Substitutions in a nanobody designed against MtrA

The target is the DNA-binding response regulator MtrA: MQPKILVVDDDPAINEMLTIVLEAEGFDTSSVQDGAEAVEAFHTYDPDLVLLDLMLPGVNGIDICREIRRTSAVPIVMLTAKTDTVDVVLGLESGADDYITKPFKPKELIARIRARLRRVDDEPAEVLKIGDLTIDVPQHMVSRGDEEIALTPLEFDLLLEMARKPNQVHTRDELLETVWGYRNASDTRLVNVHVQRLRSKIELDPEHPEIILTVRGLGYKTGKPGV

The starting nanobody, numbered sequentially along its chain: QVKLEESGGGSVQAGGSLRLSCAASGHILFVQSMGWFRQVPGKEREGVARIYIFVGRTWYADSVRDRFTISQDNAKNTVYLQMNSLKLEDTAIYYCTLAQGSGDDDDDMIEVWGQGTQVTVSS

Here is the predicted structure of the unmutated complex.
Amino acid sequence: MQPKILVVDDDPAINEMLTIVLEAEGFDTSSVQDGAEAVEAFHTYDPDLVLLDLMLPGVNGIDICREIRRTSAVPIVMLTAKTDTVDVVLGLESGADDYITKPFKPKELIARIRARLRRVDDEPAEVLKIGDLTIDVPQHMVSRGDEEIALTPLEFDLLLEMARKPNQVHTRDELLETVWGYRNASDTRLVNVHVQRLRSKIELDPEHPEIILTVRGLGYKTGKPGV
Amino acid sequence: QVKLEESGGGSVQAGGSLRLSCAASGHILFVQSMGWFRQVPGKEREGVARIYIFVGRTWYADSVRDRFTISQDNAKNTVYLQMNSLKLEDTAIYYCTLAQGSGDDDDDMIEVWGQGTQVTVSS
């Protein structure tokens, strides 16, 4: 079945170009020009990924991202201008997985989409324990005792990458490569914001984390206190 | 730098209700949580309620659980504290607080405080 991509951008030429490029790469595509219709279109189309322009007339793209994330873990990749640094961080904090700057190269766009749509159902049977959490890899499920903790696929992959190598330091550049699929140096804020999001979900006190630890000047690791 | 503006304090009889508001403005990136502390003159400040902004998870001190409710409006960068069934011991200066990351790679947190608003509960 072809993966379904929802494109939210007010520029008809961008929408037409993205439809052509995406369909040539084997994706099904639907587009929305009016940001006010984006959330309804999301629920109607039921996409596998959303491309979301943050600069929409009349409607804040960050609010669309936040609204979709309230009920869905579907990957969201932002389309943004480089000069919108504040908007990038707010979009990531609101639930976006990644971003692409305009003007963008079709090859880069496709690579970001494929990185977010990577299948995980071929992973070995594995159950990990880290802190008081249980990670069920085949089911993509994290729990604390009987309580399930809902993570986006990218948040799950970030936790799993570190949990598989406990007490090892993972640099931000390594995590960008292994979790986001970047081959070259990229925006380390992607990691920092997602660690913040992950801590908010899995730490008993996110301001004093005990599961995901910062190693100052180096990166992050998972581990237990006193070990 | 983030600025916090508190409102909604005042005087109320025991058993009454008040609603505090705290609006954040300025550089609001990397905000992890907002909440409330209170201080009775001559005593240490104590935590009252906190909300973790991204996920909406809440925390309450035992003394206020089931009577106070913290909530947020992320579009307005504002948190609210609904205080019901107020008691004489709830009389204090209430401070809005905000925990914010520095935005650097070492993930240091800073804490920003409002000026405080007086809540007075009388019999």
């Amino acid at each position: 079945m072809q993966p379904k991509i929802l494109v939210v951008d007010d520029d008809p030429a961008i929408n037409e170009m993205l439809t052509i490029v995406l369909e040539a790469e084997g994706f099904d595509t639907s587009s929305v020009q009016d940001g006010a219709e984006a959330v309804e279109a999301f629920h109607t189309y039921d996409p596998d990924l959303v491309l979301l322009d943050l600069m929409l007339p009349g409607v804040n793209g960050i609010d669309i991202c936040r609204e979709i994330r309230r009920t869905s873990a579907v990957p969201i990749v932002m389309l943004t201008a480089k000069t919108d640094t504040v908007d990038v961080v707010l979009g990531l904090e609101s639930g976006a997985d990644d971003y692409i700057t305009k003007p963008f190269k079709p090859k880069e766009l496709i690579a970001r989409i494929r990185a977010r749509l990577r299948r995980v159902d071929d992973e070995p049977a594995e159950v990990l324990k880290i802190g008081d959490l249980t990670i069920d890899v085949p089911q993509h499920m994290v729990s604390r005792g009987d309580e399930e903790i809902a993570l986006t696929p990218l948040e799950f992959d970030l936790l799993l990458e570190m949990a598989r190598k406990p007490n090892q330091v993972h640099t931000r550049d390594e995590l960008l490569e292994t979790v986001w699929g970047y081959r070259n140096a990229s925006d380390t804020r992607l990691v920092n914001v997602h660690v913040q999001r992950l801590r908010s979900k899995i730490e008993l006190d996110p301001e004093h984390p005990e599961i995901i630890l910062t190693v100052r000047g180096l990166g992050y690791k998972t581990g237990k206190p006193g070990v | 730098q983030v600025k916090l503006e508190e409102s909604g304090g005042g005087s109320v009889q025991a058993g009454g209700s008040l609603r505090l508001s705290c609006a954040a403005s300025g550089h609001i990136l990397f905000v992890q949580s907002m909440g409330w502390f209170r201080q009775v003159p001559g005593k240490e400040r104590e935590g009252v309620a906190r909300i973790y902004i991204f996920v909406g998870r809440t925390w309450y001190a035992d003394s206020v659980r089931d009577r106070f409710t913290i909530s947020q409006d992320n579009a307005k960068n504002t948190v609210y504290l609904q205080m019901n069934s107020l008691k004489l011991e709830d009389t204090a200066i209430y401070y809005c607080t905000l925990a914010q990351g520095s935005g650097d790679d070492d993930d240091d947190m800073i804490e920003v405080w409002g000026q405080g608003t007086q809540v007075t509960v009388s019999s």

All structures and binding effects described here are computed predictions, and none has been measured.

The first design combines V31I in CDR1 with V55S in CDR2, and likely binds far more loosely than the reference, for now the starting nanobody. V31 only grazes the target's E93 and Q196, while V55 packs against its S200 and K201. Serine offers less nonpolar surface for that packing, but the variant has no reliable pose, so we cannot trace the loss to either change.

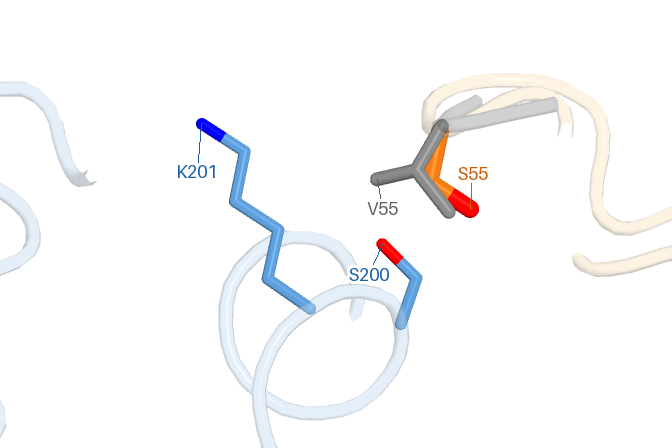
V55S beside the target's S200 and K201, with the old side chain gray, the new one orange and target residues blue. These views use one predicted model apiece and draw its polar contacts as dashes; some don't hold up in repeat predictions, and the text doesn't count them.

With V31I and Q32L, both in CDR1, we'd expect weaker binding than the reference's. Q32 rests on the target's P206, a reasonable partner for leucine, but again the complex cannot be modelled with confidence and the contacts offer no explanation.

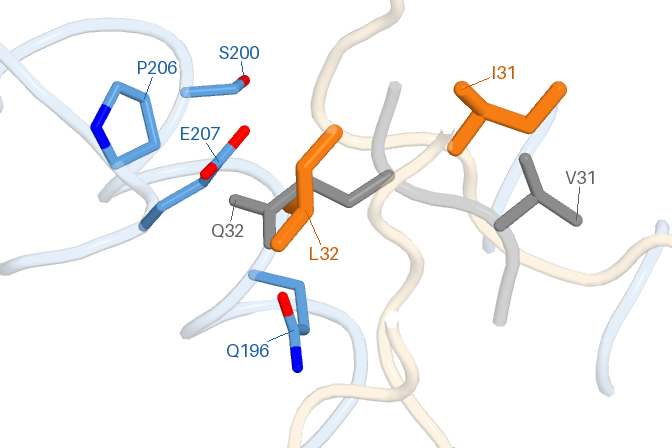
Q32L and V31I with the target's Q196, S200, P206 and E207.

S33N in CDR1 with F54L in CDR2 is expected to lower affinity sharply. S33 hydrogen-bonds to the target's E207, and F54 packs on its E93 and R197. No dependable pose emerges, though asparagine may be too long for the serine's bond, and leucine gives up a flat aromatic face.

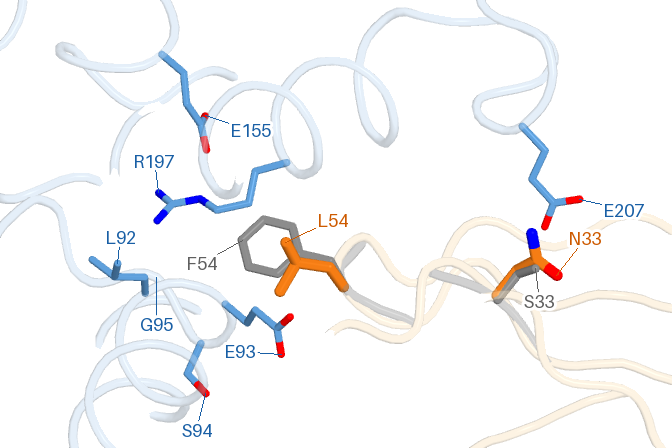
F54L and S33N laid onto the earlier pose, near the target's E93, R197 and E207.

Q32L together with E111K in CDR3 boosts predicted binding greatly. Where the glutamine packed only on the target's P206, L32 also reaches Q196 and E207. E111 had no steady contact, whereas K111 forms a salt bridge with E207, replacing a like charge with a complementary one. Both gains are chemically sensible, although neither substitution is tested alone. This design becomes the reference, and both changes carry forward.

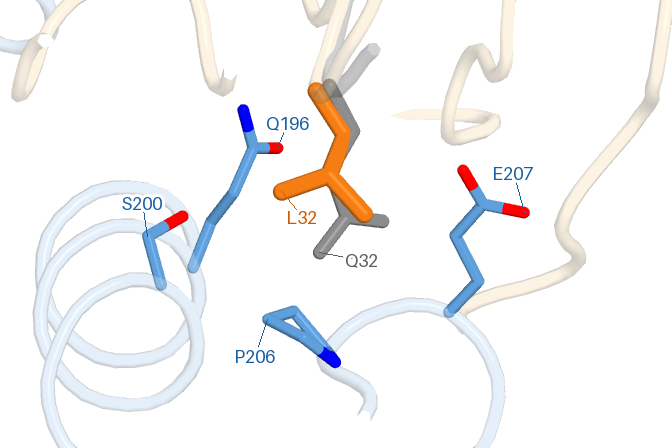
Q32L among the target's Q196, S200, P206 and E207.

The design with I28E in CDR1 and D108K in CDR3 is likely much looser than this new reference. I28 has no steady partner, but D108 forms a salt bridge with the target's R216. Lysine would put a positive charge against that arginine, a plausible cause that we cannot check without a trustworthy pose.

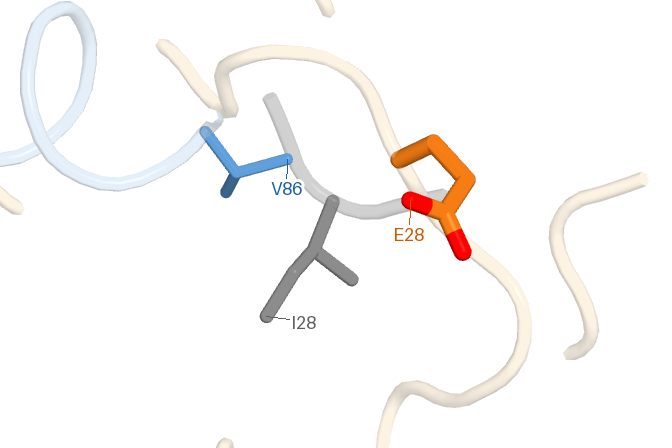
I28E laid onto the earlier pose, near the target's V86.

For R50H and Y52R in CDR2, we'd expect far weaker binding. R50 packs against the target's E207 and pairs with its charge, while Y52 lies on P206. The variant's placement is uncertain, but histidine is shorter and mostly neutral, and arginine lacks the ring that stacks so well on proline.

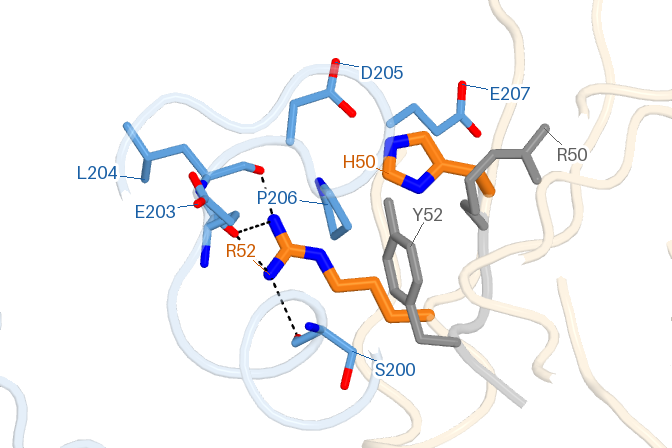
Y52R and R50H beside the target's loop from E203 to E207.

R50N with F54E is expected to reduce affinity substantially. N50 only brushes the target's E207, so the salt bridge is gone. In the reference, F54 packs on the target's E93 and S94, whereas E54 finds no steady partner, perhaps because it brings an acid toward E93. Two contact points disappear together, and either could account for the drop.

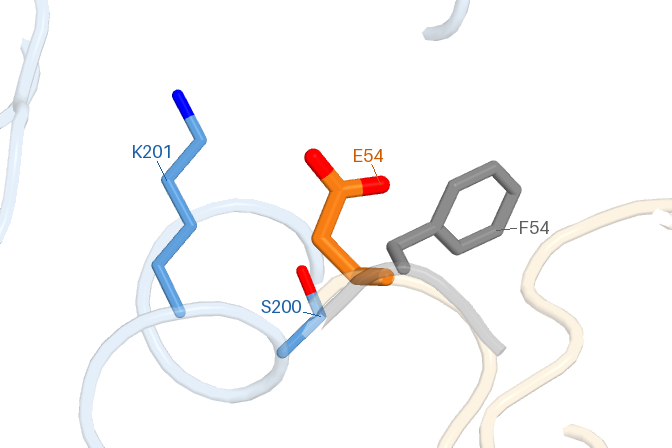
F54E near the target's S200 and K201, with the old binder laid onto the new pose.

In CDR3, D104R and D108P cut predicted binding severely. D104 makes only glancing contact with the target's R172 and N192, but an arginine there would approach a like charge. Proline at 108 cannot keep the salt bridge to R216 and also constrains the backbone. These remain inferences, since no convincing pose is found.

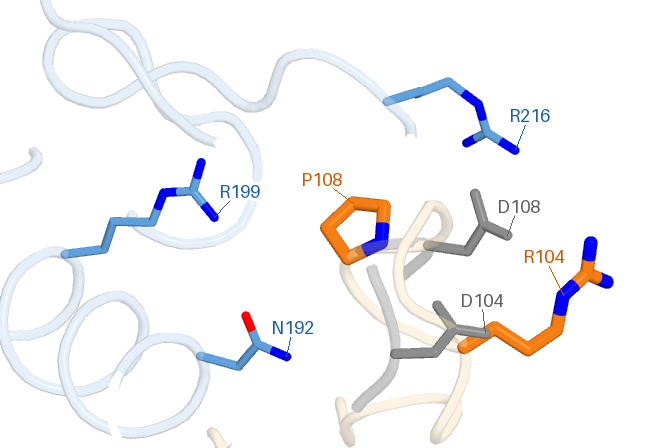
D108P and D104R laid onto the earlier pose, with the target's N192, R199 and R216.

The design carrying F54Y and D108E is likely tighter than the reference. The ring at 54 trades packing on the target's E93 and S94 for R197 and K201, and the tyrosine hydrogen-bonds to E155 and R197. An aromatic ring with a polar tip seems well suited to these long, charged side chains. E108 keeps the salt bridge to R216, and the binder's F30 gains packing on the target's V193. The new bonds point toward Y54, although the pairing prevents us from assigning credit. Both substitutions are kept in the new reference.

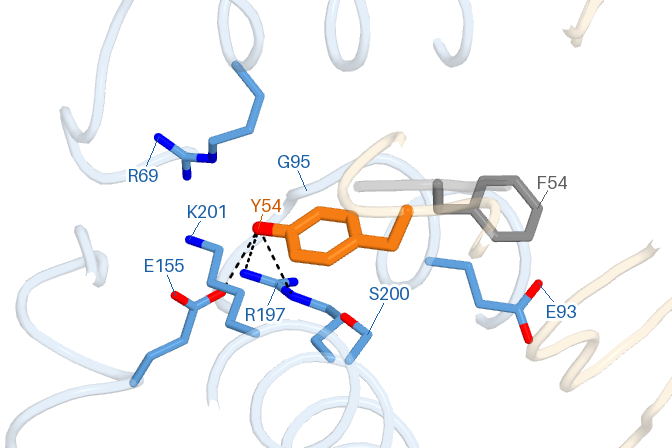
F54Y with target residues including E93, E155, R197 and K201.

With V31I and L32R, we'd expect binding far below the reference's. The backbone of V31 hydrogen-bonds to the target's Q196, but I31 loses that bond and merely skims E93. R32 packs on Q196 and bonds to it, yet gives up the leucine's contacts with P206 and E207. The binder's F30 also loses V193 and its own backbone bond to Q196. Some new packing by Y52 and E108 apparently does not make up for this disturbance of CDR1.

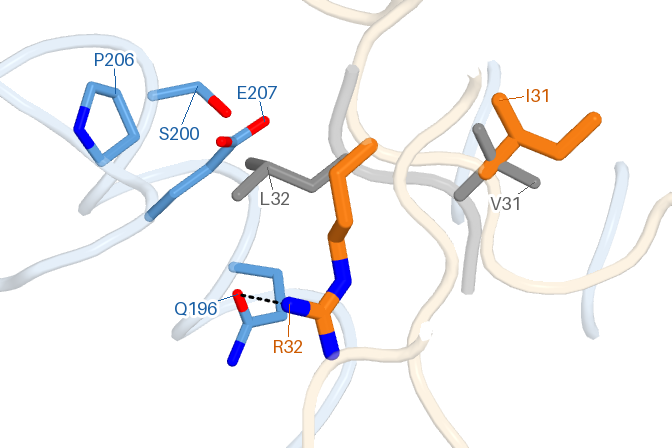
L32R and V31I with the target's Q196, S200, P206 and E207.

V55S with Q100R in CDR3 is expected to lower affinity markedly. Position 100 has no steady contact as either residue. S55 keeps only a light touch on the target's S200, where valine packed on both S200 and K201. Next door, Y54 picks up S200 but loses its hydrogen bonds to E155 and R197, and F30's backbone bond to Q196 gives way to packing. The valine may help seat the tyrosine, which would fit both serine designs faring poorly, though neither isolates it.

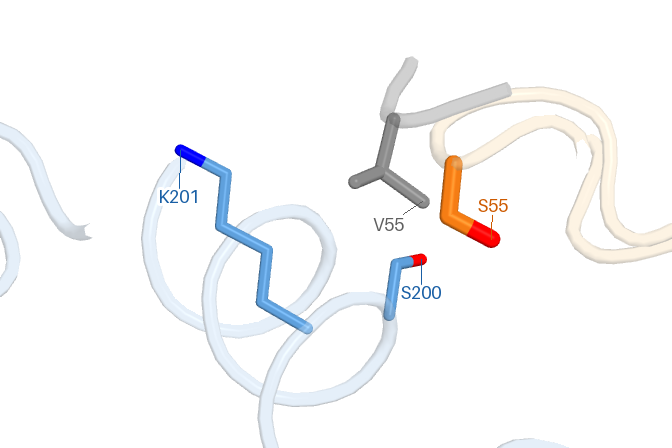
V55S next to the target's S200 and K201.

Pairing V31I with M109L in CDR3 greatly reduces modelled binding. L109 packs on the target's E207, which methionine hardly reached, but I31 again lacks the backbone bond to Q196. The binder's L29 loses the target's V89 and L90, and F30 leaves V89 for E93 and Q196, so CDR1 seems to slip off its hydrophobic patch. Every design containing V31I has fared worse, suggesting little tolerance for the extra carbon, although it always comes with another change.

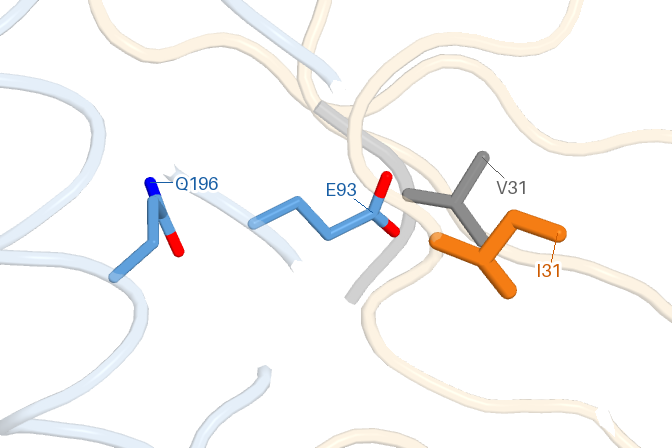
V31I with the target's E93 and Q196.

The design with Y54L and V55P is likely far looser than the reference. Leucine cannot make the tyrosine's hydrogen bonds to the target's E155 and R197, and proline may reshape the turn that packs on S200 and K201. There is no reliable pose in which to separate these effects.

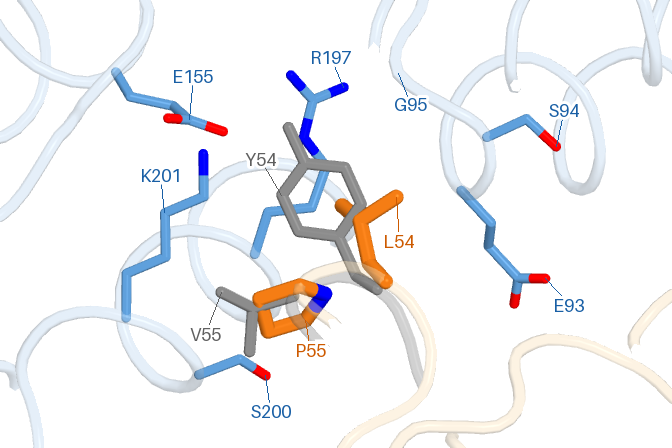
Y54L and V55P with target residues including E155, R197, S200 and K201.

For I28V and L29V in CDR1, we'd expect binding on par with the reference's. Position 28 remains peripheral, grazing the target's L90 but no longer E93. V29 packs on V86, V89 and L90 just as leucine did, so a smaller hydrophobic residue appears sufficient. Elsewhere, the binder's D107 shifts its packing from the target's T214 to Y220. With no clear gain, the reference stays.

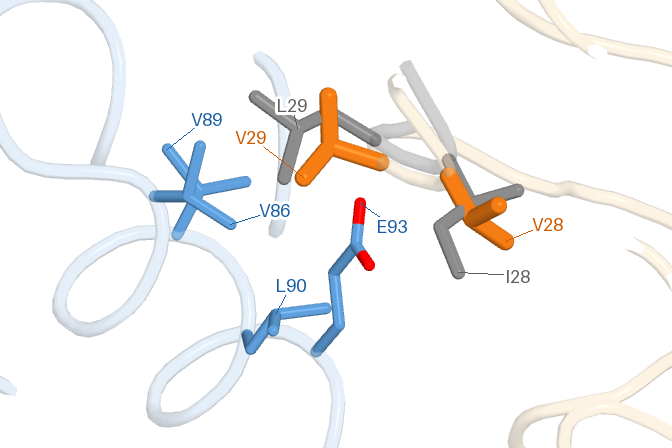
L29V and I28V with the target's V86, V89, L90 and E93.

F30S in CDR1 with D106F in CDR3 is expected to weaken affinity considerably. F30 packs on the target's V89 and V193, while its backbone bonds to E93 and Q196, and serine is too small to replace the ring. D106 lies against R216, where phenylalanine would remove a complementary charge. The variant cannot be placed confidently, so either explanation is tentative.

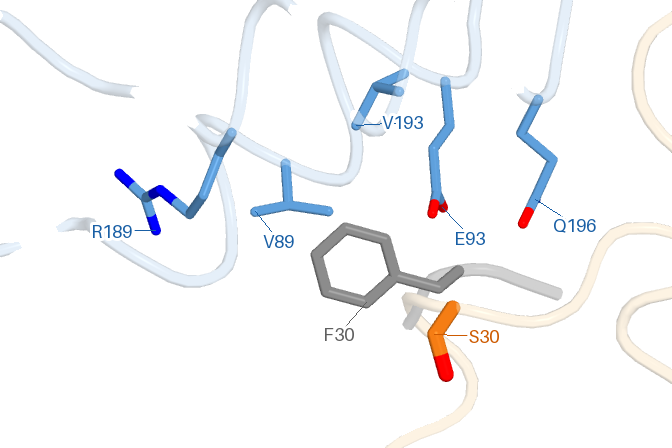
F30S laid onto the earlier pose, with the target's V89, E93, R189, V193 and Q196.

The best design overall carries Q32L, F54Y, D108E and E111K. It has a confidently modelled interface and is predicted to bind far better than the starting nanobody.

Its sequence is: QVKLEESGGGSVQAGGSLRLSCAASGHILFVLSMGWFRQVPGKEREGVARIYIYVGRTWYADSVRDRFTISQDNAKNTVYLQMNSLKLEDTAIYYCTLAQGSGDDDDEMIKVWGQGTQVTVSS

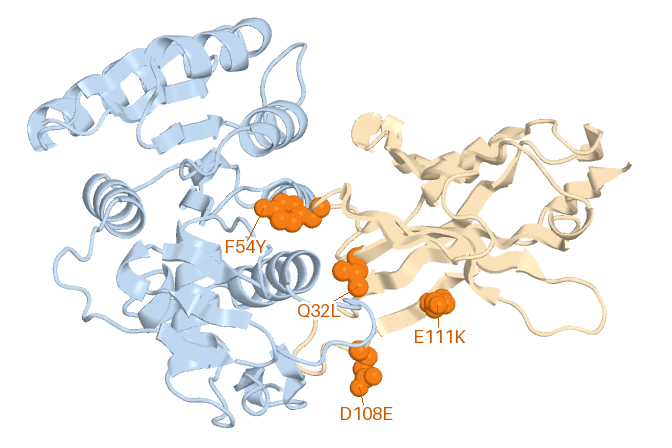
The final complex, with the target pale blue, the binder pale orange and the side chains that differ from the start as orange spheres.

Against MtrA, the predictions favor a CDR1 that covers the target's V86, V89, L90 and V193 with hydrophobic side chains: leucine or valine at binder position 29 and phenylalanine at 30. They favor valine at 31, with its backbone bonded to the target's Q196, and leucine at 32 against P206. In CDR2 they favor tyrosine at 52 on P206, tyrosine at 54 reaching E155 and R197, and valine at 55 against S200 and K201, with R57 bonding to the nearby target backbone.

The charges should match locally. The target's E207 is met by the binder's R50 and K111 and a hydrogen bond from S33, while its R172, R199 and R216 pair with the binder's D105, D107 and E108, respectively. The predictions argue against losing the acid at 108 or the arginine at 50, placing arginine at 32, removing the rings at 30, 52 or 54, and using isoleucine at 31 or serine or proline at 55. Since every substitution came in a pair, these preferences are firmer for the combinations than for any single residue.